The target was a periplasmic immunogenic protein. Its site combined one face of a helix, several strand segments and a long loop rich in glycine and proline.

Target sequence: MAEAPVVVVRGEAYREVAPELARFTVTATARDRDREATLARLAERAAAVRVLLDGAEPAVVRRETDQLRVWPETKRSSERVVAYHGSVSTTVTVTDFTALGELMLRLADQDQVEVAGPWWSLRPDSPAYREARHAAVADALARAREYAEALGARVTGLLELADTGPGGQPMVLQAVMKGGPGGEAPPELELDPRSQPVQASVEARFRISEPVLG

The starting design was a 68-residue minibinder: GDDDEPYWRETARIVPSPDGNRLDLEITIDWRDADGDIRRLYPTIVHQRVGPDEFVPTYMILRIERLN

This is the structural model for those sequences.
């Protein structure tokens, strides 16, 4: 069976796009020798967090609160309970970043509340992923055309296209803590939303016309 | 007076995790709030290992205390 000439190439694309989401967690805790006091303190602190999050709408598009937990504290060499711990965490997702740092600091200012984050991301259906895949295919075709031209040929068809997947890259935090004017104002947290790398890679097999070899 | 020195105080230390895959940069920042109380912010910048000798900051942990 006669075989047509084939060129196999790799197409790649890299994009940096603005993040679409930020996520952080808010954890309220309590500790007391008395279990009932631990629960009461925890409930009070969780309510304060809820009020602040309610006031942050519409920037907050999702919040998910874990089940409240209480457990005894004992020494390893002893079974005597010395205190009770409680915690409750809420995962918060925002789409408006203009006051994110202020919100995180206001939450952290609540008694026995810690805030962790932010984690920047893209929506799963972000057009950036599609755009990167389209660019990777275009890169493969452009490269195949370059090879074919060098051989006095043209690309005449696509035989195979394989999605070879992106490489992973960790999220890098960029943030600045600033003092208030004259040192009398609370610190300000300036968050710099980090560009999100989006990468796509394909391998493509193209049929080309008969080469013209000198 | 000469006590106009900013009430922005910073200290920092590095705390490695037991498994060596995380470094925490623990910071303290003090300021005076509107009520005259001294507040302390404890930012912790969490760094994750991405190579044999390479760590990158990934997120922070924030909490605030009133010192008086």
């Amino acid at each position: 069976m006669a075989e047509a000439p084939v060129v196999v190439v790799r197409g790649e694309a890299y994009r940096e796009v603005a993040p679409e989401l930020a996520r952080f967690t808010v954890t309220a805790t309590a500790r007391d020798r008395d279990r009932e006091a631990t629960l009461a303190r925890l409930a009070e602190r969780a309510a304060a967090v809820r009020v602040l999050l309610d006031g942050a709408e519409p920037a907050v598009v999702r919040r998910e609160t874990d089940q409240l937990r209480v457990w005894p504290e004992t020494k390893r060499s002893s079974e005597r309970v010395v205190a009770y711990h409680g915690s409750v965490s809420t995962t918060v997702t925002v789409t408006d970043f203009t006051a994110l740092g202020e919100l995180m600091l206001r939450l952290a200012d609540q008694d026995q509340v810690e805030v962790a984050g932010p984690w920047w991301s893209l929506r799963p259906d972000s057009p950036a992923y599609r755009e990167a895949r389209h660019a990777a295919v275009a890169d493969a075709l452009a490269r195949a055309r370059e090879y074919a031209e060098a051989l006095g040929a043209r690309v005449t068809g696509l035989l195979e296209l394989a999605d070879t997947g992106p490489g992973g890259q960790p999220m890098v935090l960029q943030a600045v803590m600033k003092g208030g004017p004259g040192g009398e104002a609370p610190p300000e947290l300036e968050l710099d939303p980090r560009s999100q790398p989006v990468q796509a890679s394909v391998e493509a097999r193209f049929r080309i016309s008969e080469p013209v070899l000198g | 007076g000469d006590d106009d020195e900013p009430y922005w105080r910073e200290t920092a230390r590095i705390v490695p995790s037991p498994d060596g895959n995380r470094l925490d940069l623990e910071i303290t920042i003090d300021w005076r709030d509107a009520d005259g109380d001294i507040r302390r912010l404890y930012p912790t910048i969490v760094h994750q290992r991405v190579g044999p000798d390479e760590f990158v900051p990934t997120y922070m942990i924030l909490r605030i205390e009133r010192l008086n």

Below, residues numbered above 100 are the target's, and the rest are the binder's. The binder's fourth strand made backbone hydrogen bonds to Leu173, Gly117, Val115 and Ala108, while its other strands reached the helix and the loop. The structures and binding effects, however plausible, were all computed rather than measured.

Round 1 put alanine in place of Ile29, methionine in place of Ile61 and proline in place of Leu62. The complex was predicted to form far less readily. Ile29 had rested on Met177, Ile61 on Glu114 and Leu62 on Met104, but the variant could not be placed reliably. Proline lacks an amide hydrogen, so it may have disrupted the backbone pairing between position 62 and Val115.

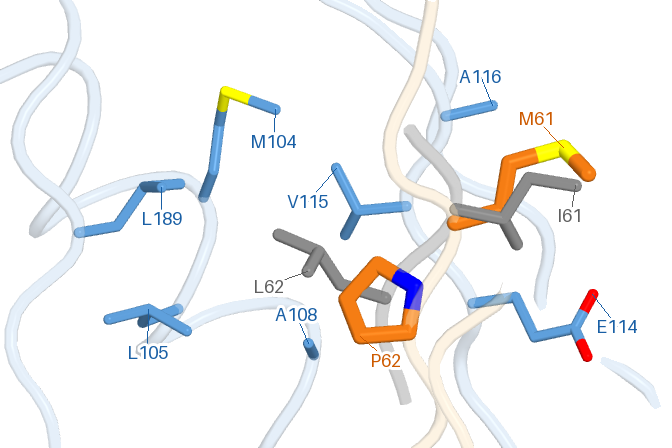
Proline in place of Leu62 and methionine in place of Ile61, overlaid on the earlier pose near Met104, Glu114 and Val115, with old side chains gray, new ones orange and target residues blue. In every panel, a dashed line is a polar contact in that particular model; the description keeps to bonds found in a majority of the models.

Round 2 tried glutamine in place of Met60 and tyrosine in place of Leu62. The predicted effect on affinity was severely detrimental, and no dependable pose emerged. Met60 had lain against Leu173 and Leu189, a greasy patch probably ill suited to an amide, and tyrosine may have crowded Met104.

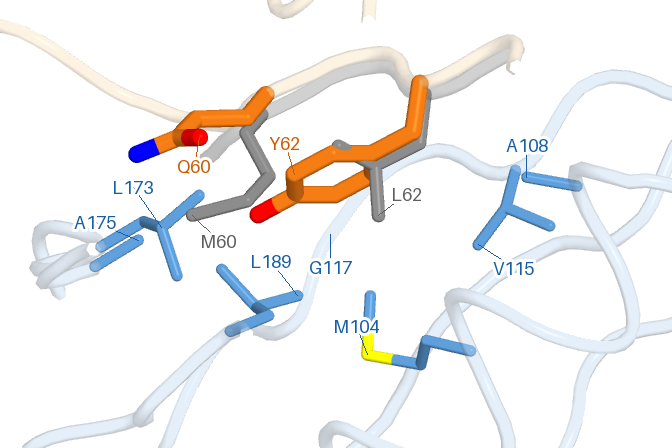
Tyrosine in place of Leu62 and glutamine in place of Met60, near Met104, Leu173 and Leu189.

For round 3, with tyrosine in place of Trp31, leucine in place of Pro57 and arginine in place of Tyr59, predicted binding was sharply down. Trp31 had covered Ala185 through Pro187, Pro57 had bonded to Leu173's backbone, and Tyr59 had spanned Ala116, Gly117 and Trp119. The new arrangement was uncertain, but lost aromatic packing was a plausible cause.

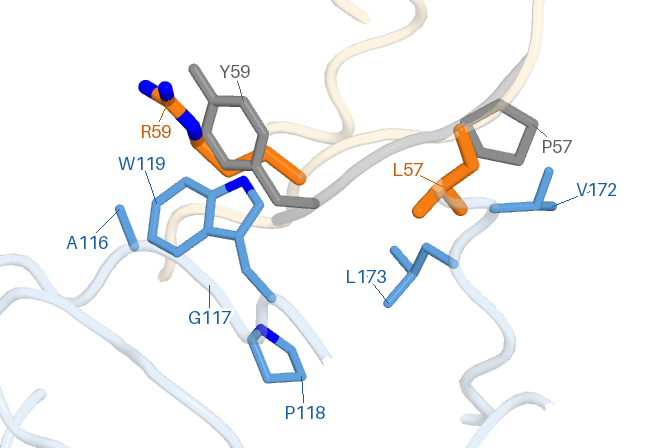
Arginine in place of Tyr59 and leucine in place of Pro57, overlaid on the earlier pose near Trp119 and Leu173.

In round 4, methionine in place of Arg32, alanine in place of Arg39 and glutamate in place of Tyr59 greatly lowered computed affinity. Arg32 had only grazed the loop. Removing Arg39's salt bridge to Asp109 and Tyr59's ring seemed likelier to matter, though there was no trustworthy pose to check.

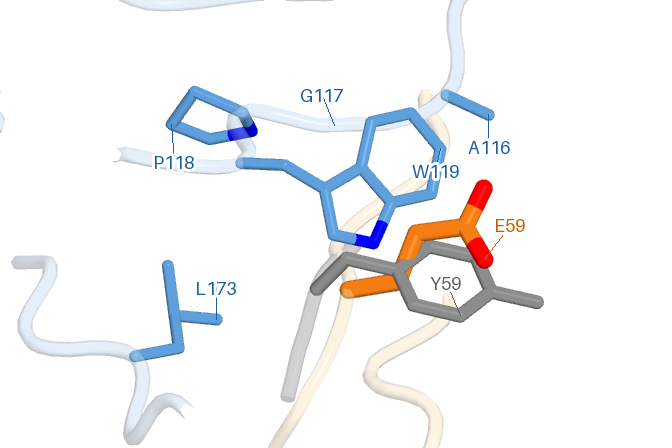
Glutamate in place of Tyr59, overlaid on the earlier pose near Ala116, Gly117 and Trp119.

Once round 5 put glycine in place of Met60 and isoleucine in place of Leu62, the modelled interaction was badly undermined, with no convincing placement. The old residues had paired with the backbones of Gly117 and Val115. Glycine probably loosened the strand and left Leu173 and Leu189 uncovered; isoleucine's share could not be separated.

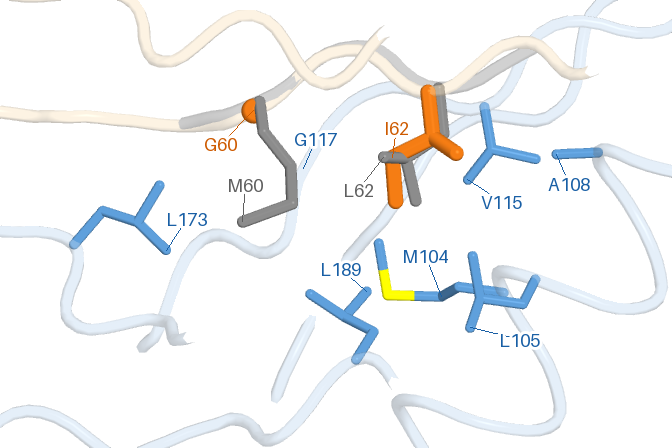
Isoleucine in place of Leu62 and glycine in place of Met60, near Val115, Gly117 and Leu173.

The round 6 variant, with asparagine in place of Asp35 and phenylalanine in place of Pro43, was predicted to be the stronger binder. Position 35 made no lasting target contact either way. Phenylalanine reached Met177, which proline had not, and probably suited a strand better too. Although Arg63 lost its salt bridge to Glu114, this variant replaced the starting design as the incumbent.

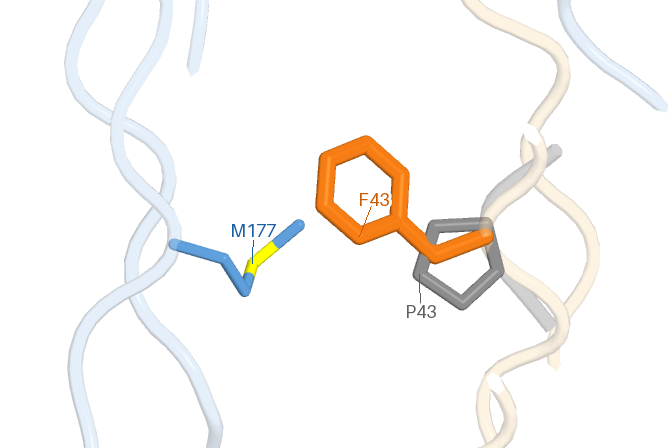
Phenylalanine in place of Pro43, beside Met177.

With tryptophan in place of Arg39, alanine in place of Leu41 and valine in place of Leu62, round 7's complex was expected to form far less readily than the incumbent's. Arg39's salt bridge to Asp109 vanished. Leu41 had nestled among Leu105, Met177 and Pro187, whereas alanine only brushed Pro187, probably leaving a hollow. Valine kept the Val115 bond but leaned on Ala108 instead of Met104.

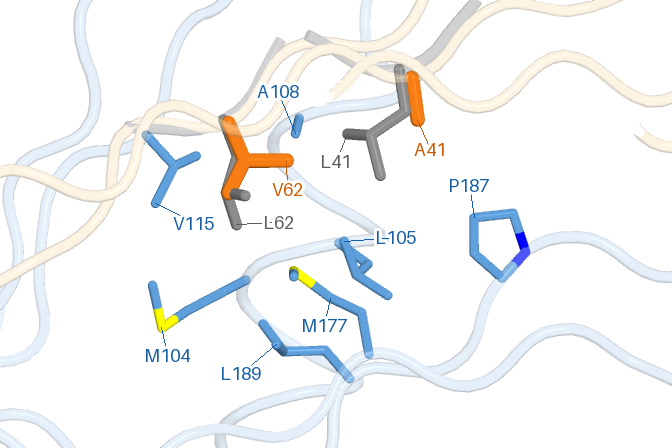
Valine in place of Leu62 and alanine in place of Leu41, near Met104, Ala108 and Pro187.

Round 8 brought serine in place of Tyr7, tyrosine in place of Leu41 and alanine in place of Val56. Essentially no effect on affinity was expected, and the incumbent stayed. Tyrosine retained Leu105, Met177 and Pro187, suggesting room for a ring. Position 7 remained marginal, while alanine gave up Val172.

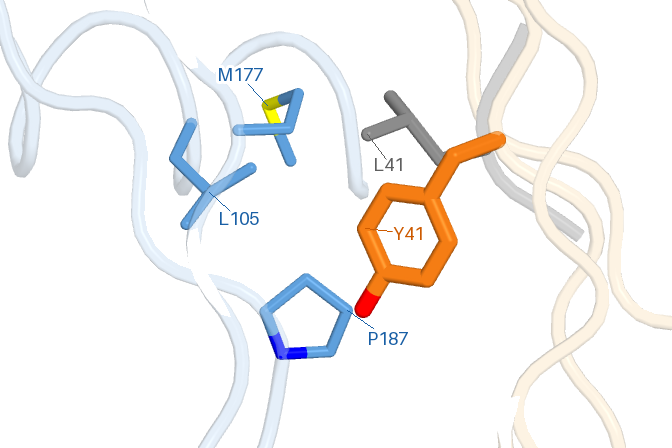
Tyrosine in place of Leu41, among Leu105, Met177 and Pro187.

For histidine in place of Trp8 and leucine in place of Trp31, in round 9, predicted binding was down. Trp8 had covered Gly179, Gly180 and Pro187, but histidine met just Pro181. Leucine held Pro187 and lost Pro186. Broad indole rings probably fitted this glycine and proline surface better.

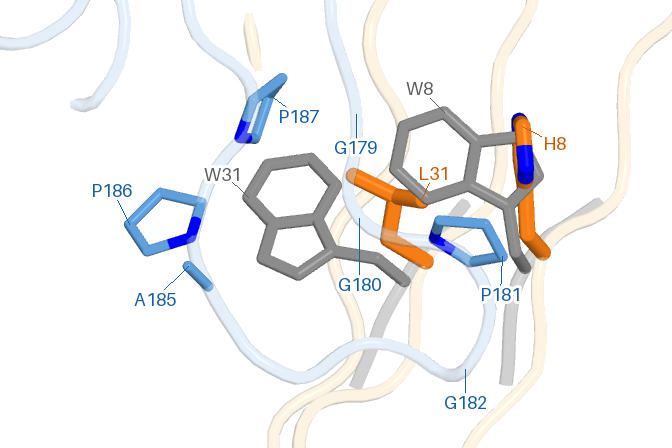
Histidine in place of Trp8 and leucine in place of Trp31, near Gly179, Pro181 and Pro187.

In round 10, aspartate in place of Asn35 and proline in place of Met60 lowered modelled affinity. Position 35 still had no stable partner on the target, which pointed to the proline. It kept a backbone bond to Gly117 and contact with Leu173, but fell short of Leu189.

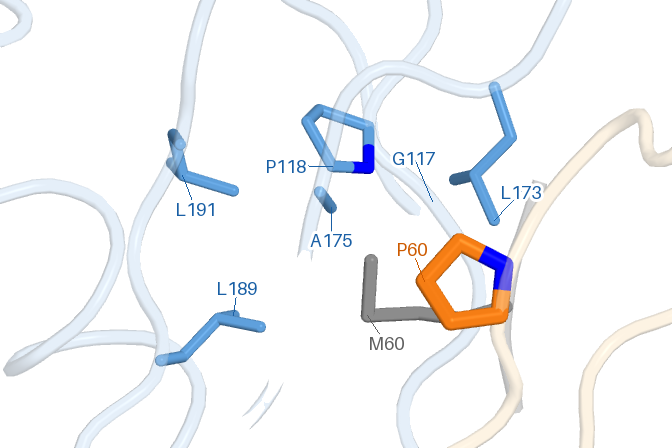
Proline in place of Met60, near Gly117, Leu173 and Leu189.

Once round 11 introduced serine in place of Trp8 and arginine in place of Met60, the predicted interaction was severely weakened, and the binder shifted. Serine let go of the loop. Arginine kept the Gly117 bond but left Leu173 and Leu189, presumably because burying a charge there was costly.

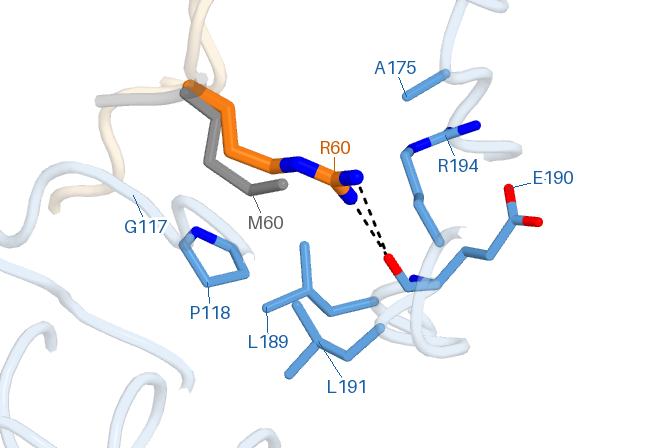
Arginine in place of Met60, near Gly117, Leu189 and Glu190.

Round 12's variant carried arginine in place of Ile45, asparagine in place of Val50 and leucine in place of Ile64. It was computed to be the weaker binder. Leucine reproduced isoleucine's contacts with Ala108 and Asp109, so the cost may have come from asparagine's looser hold on Pro170 or arginine's charge near Leu173 and Ala175.

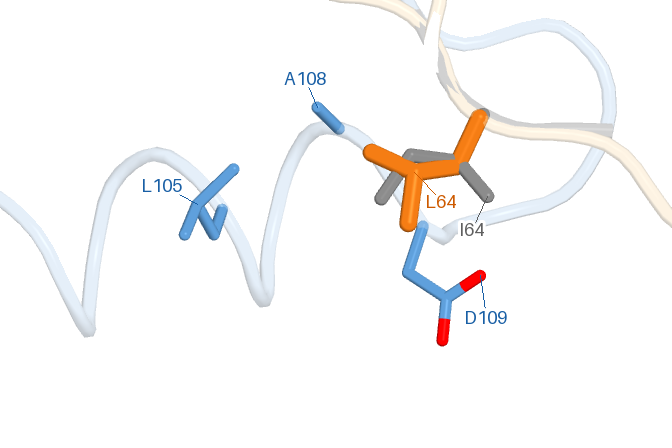
Leucine in place of Ile64, beside Leu105, Ala108 and Asp109.

With phenylalanine in place of both Val50 and Met60 in round 13, the complex was predicted to form less readily. Yet Phe50 added Gln169, and Phe60 kept methionine's partners while reaching others, including Met104, Ala175 and Leu191. The contacts did not explain the decline, though crowding was possible.

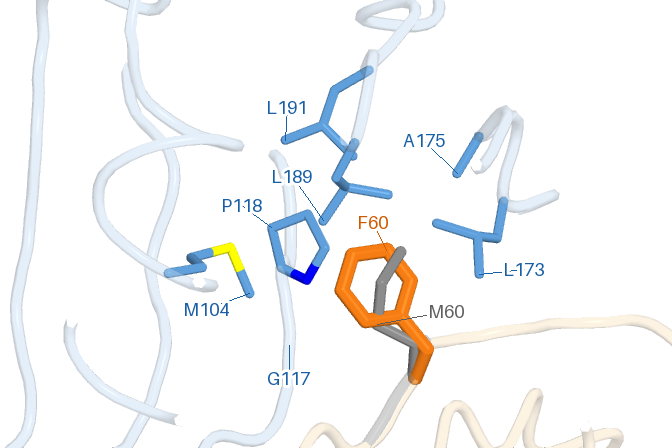
Phenylalanine in place of Met60, among Met104, Leu173, Leu189 and Leu191.

Round 14 put tryptophan in place of Pro57 and valine in place of Ile61. The computed effect on affinity was detrimental. Valine still met Glu114. Tryptophan lay against Leu173 but lost proline's backbone bond to it and the packing on Val172, the likelier source of the penalty.

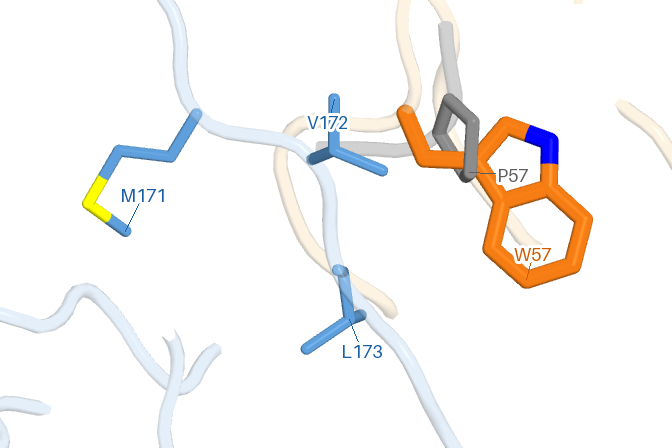
Tryptophan in place of Pro57, beside Met171, Val172 and Leu173.

For round 15, with glutamine in place of Tyr59 and phenylalanine in place of Ile61, modelled binding fell steeply. Glutamine retained Trp119 but lost Ala116 and Gly117. Phenylalanine kept Glu114 and picked up Ala116, apparently no substitute for tyrosine's flat cover over the target strand.

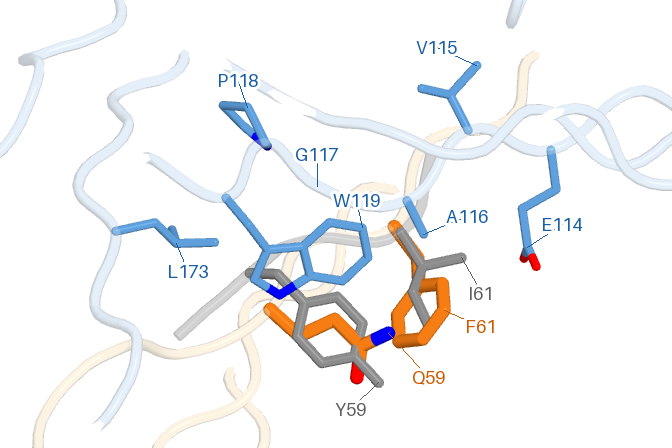
Glutamine in place of Tyr59 and phenylalanine in place of Ile61, near Glu114, Ala116 and Trp119.

In round 16, histidine in place of Asp4, phenylalanine in place of Leu41 and leucine in place of Met60 raised predicted affinity. Leu60 preserved methionine's contacts and added Met104 and Pro118, perhaps filling the pocket without a ring's bulk. Phe41 held Leu105 and Pro187 but lost Met177, which Trp8 and Ile29 now engaged. His4 made no persistent contact. No edit could be credited alone, and all three passed into the new incumbent.

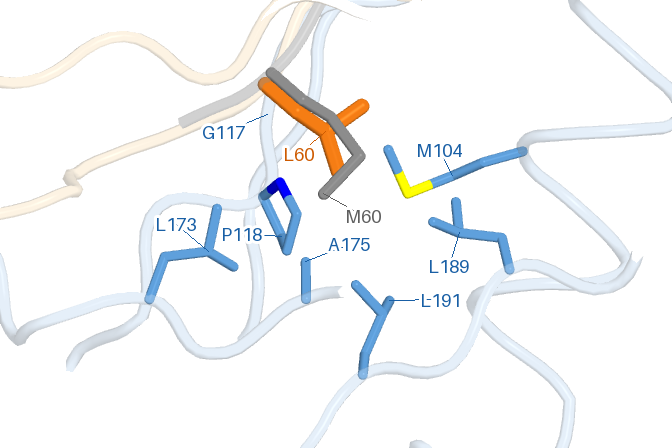
Leucine in place of Met60, among Met104, Pro118, Leu173 and Leu189.

Once round 17 put serine in place of Tyr7, phenylalanine in place of Ile29 and valine in place of Tyr59, the computed interaction was greatly undermined. The contacts offered little explanation, since Tyr7 had been peripheral, valine kept Tyr59's partners, and phenylalanine added Pro181 and Pro187. Trp8 did lose Met177, and Pro6 left the target loop, hinting that the new ring disturbed the packing there.

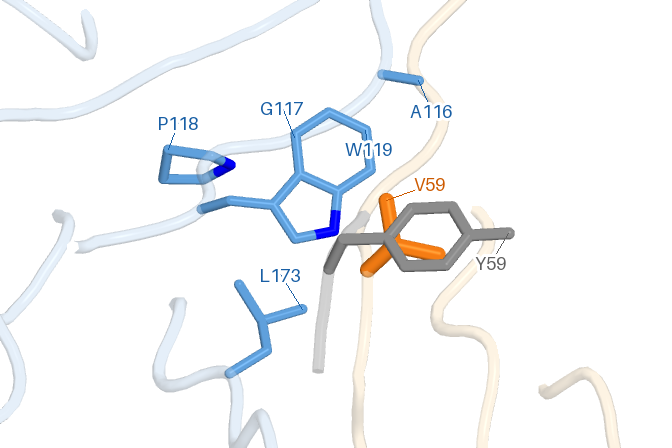
Valine in place of Tyr59, beside Ala116, Gly117 and Trp119.

The round 18 variant, with tyrosine in place of both Pro6 and Trp8, was predicted to bind more weakly. Tyr6 kept Glu184 but lost Gly183. Tyr8 merely skimmed Gly179 and Gly183, whereas tryptophan had pressed against Met177, Lys178, Gly179 and Pro187, again suggesting that the larger ring mattered.

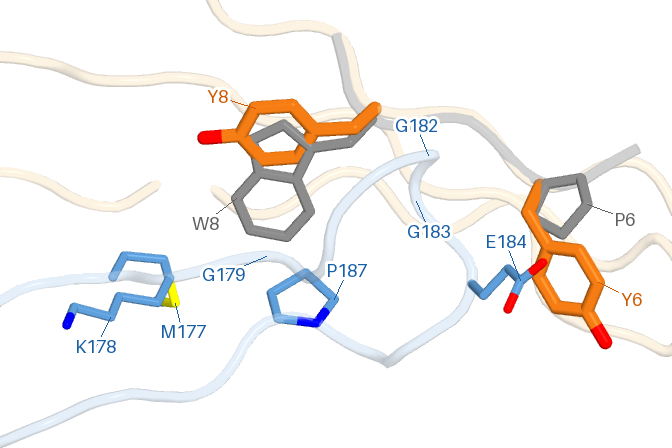
Tyrosine in place of both Trp8 and Pro6, near Met177, Gly179 and Glu184.

The best design overall came from round 16 and was predicted to bind far better than the start. It carried histidine in place of Asp4, asparagine in place of Asp35, phenylalanine in place of both Leu41 and Pro43, and leucine in place of Met60.

Final sequence: GDDHEPYWRETARIVPSPDGNRLDLEITIDWRDANGDIRRFYFTIVHQRVGPDEFVPTYLILRIERLN

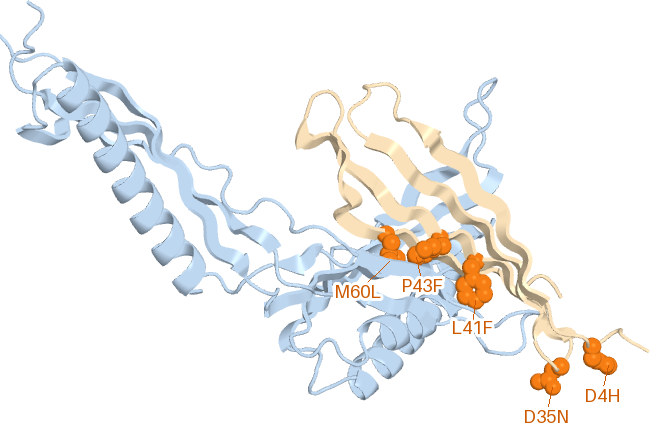
The final complex, with the target pale blue, the binder pale orange and side chains that differ from the start as orange spheres.

The predictions favored a binder strand whose backbone paired with Leu173, Gly117 and Val115 through Pro57, Leu60 and Leu62. Position 60 did best with a medium-sized aliphatic side chain. Every variant lacking Tyr59 or Leu62 fared far worse, although each carried other edits too. Around that strand, the models preferred tryptophans at 8 and 31 against the loop, substantial hydrophobic residues at 41 and 43 near Leu105, Met177 and Pro187, and Arg39 opposite Asp109. They argued against smaller side chains at 8, 31 or 41, proline at 60 or 62, and glycine, polar, charged or aromatic residues at 60, even when added bulk touched more of the target.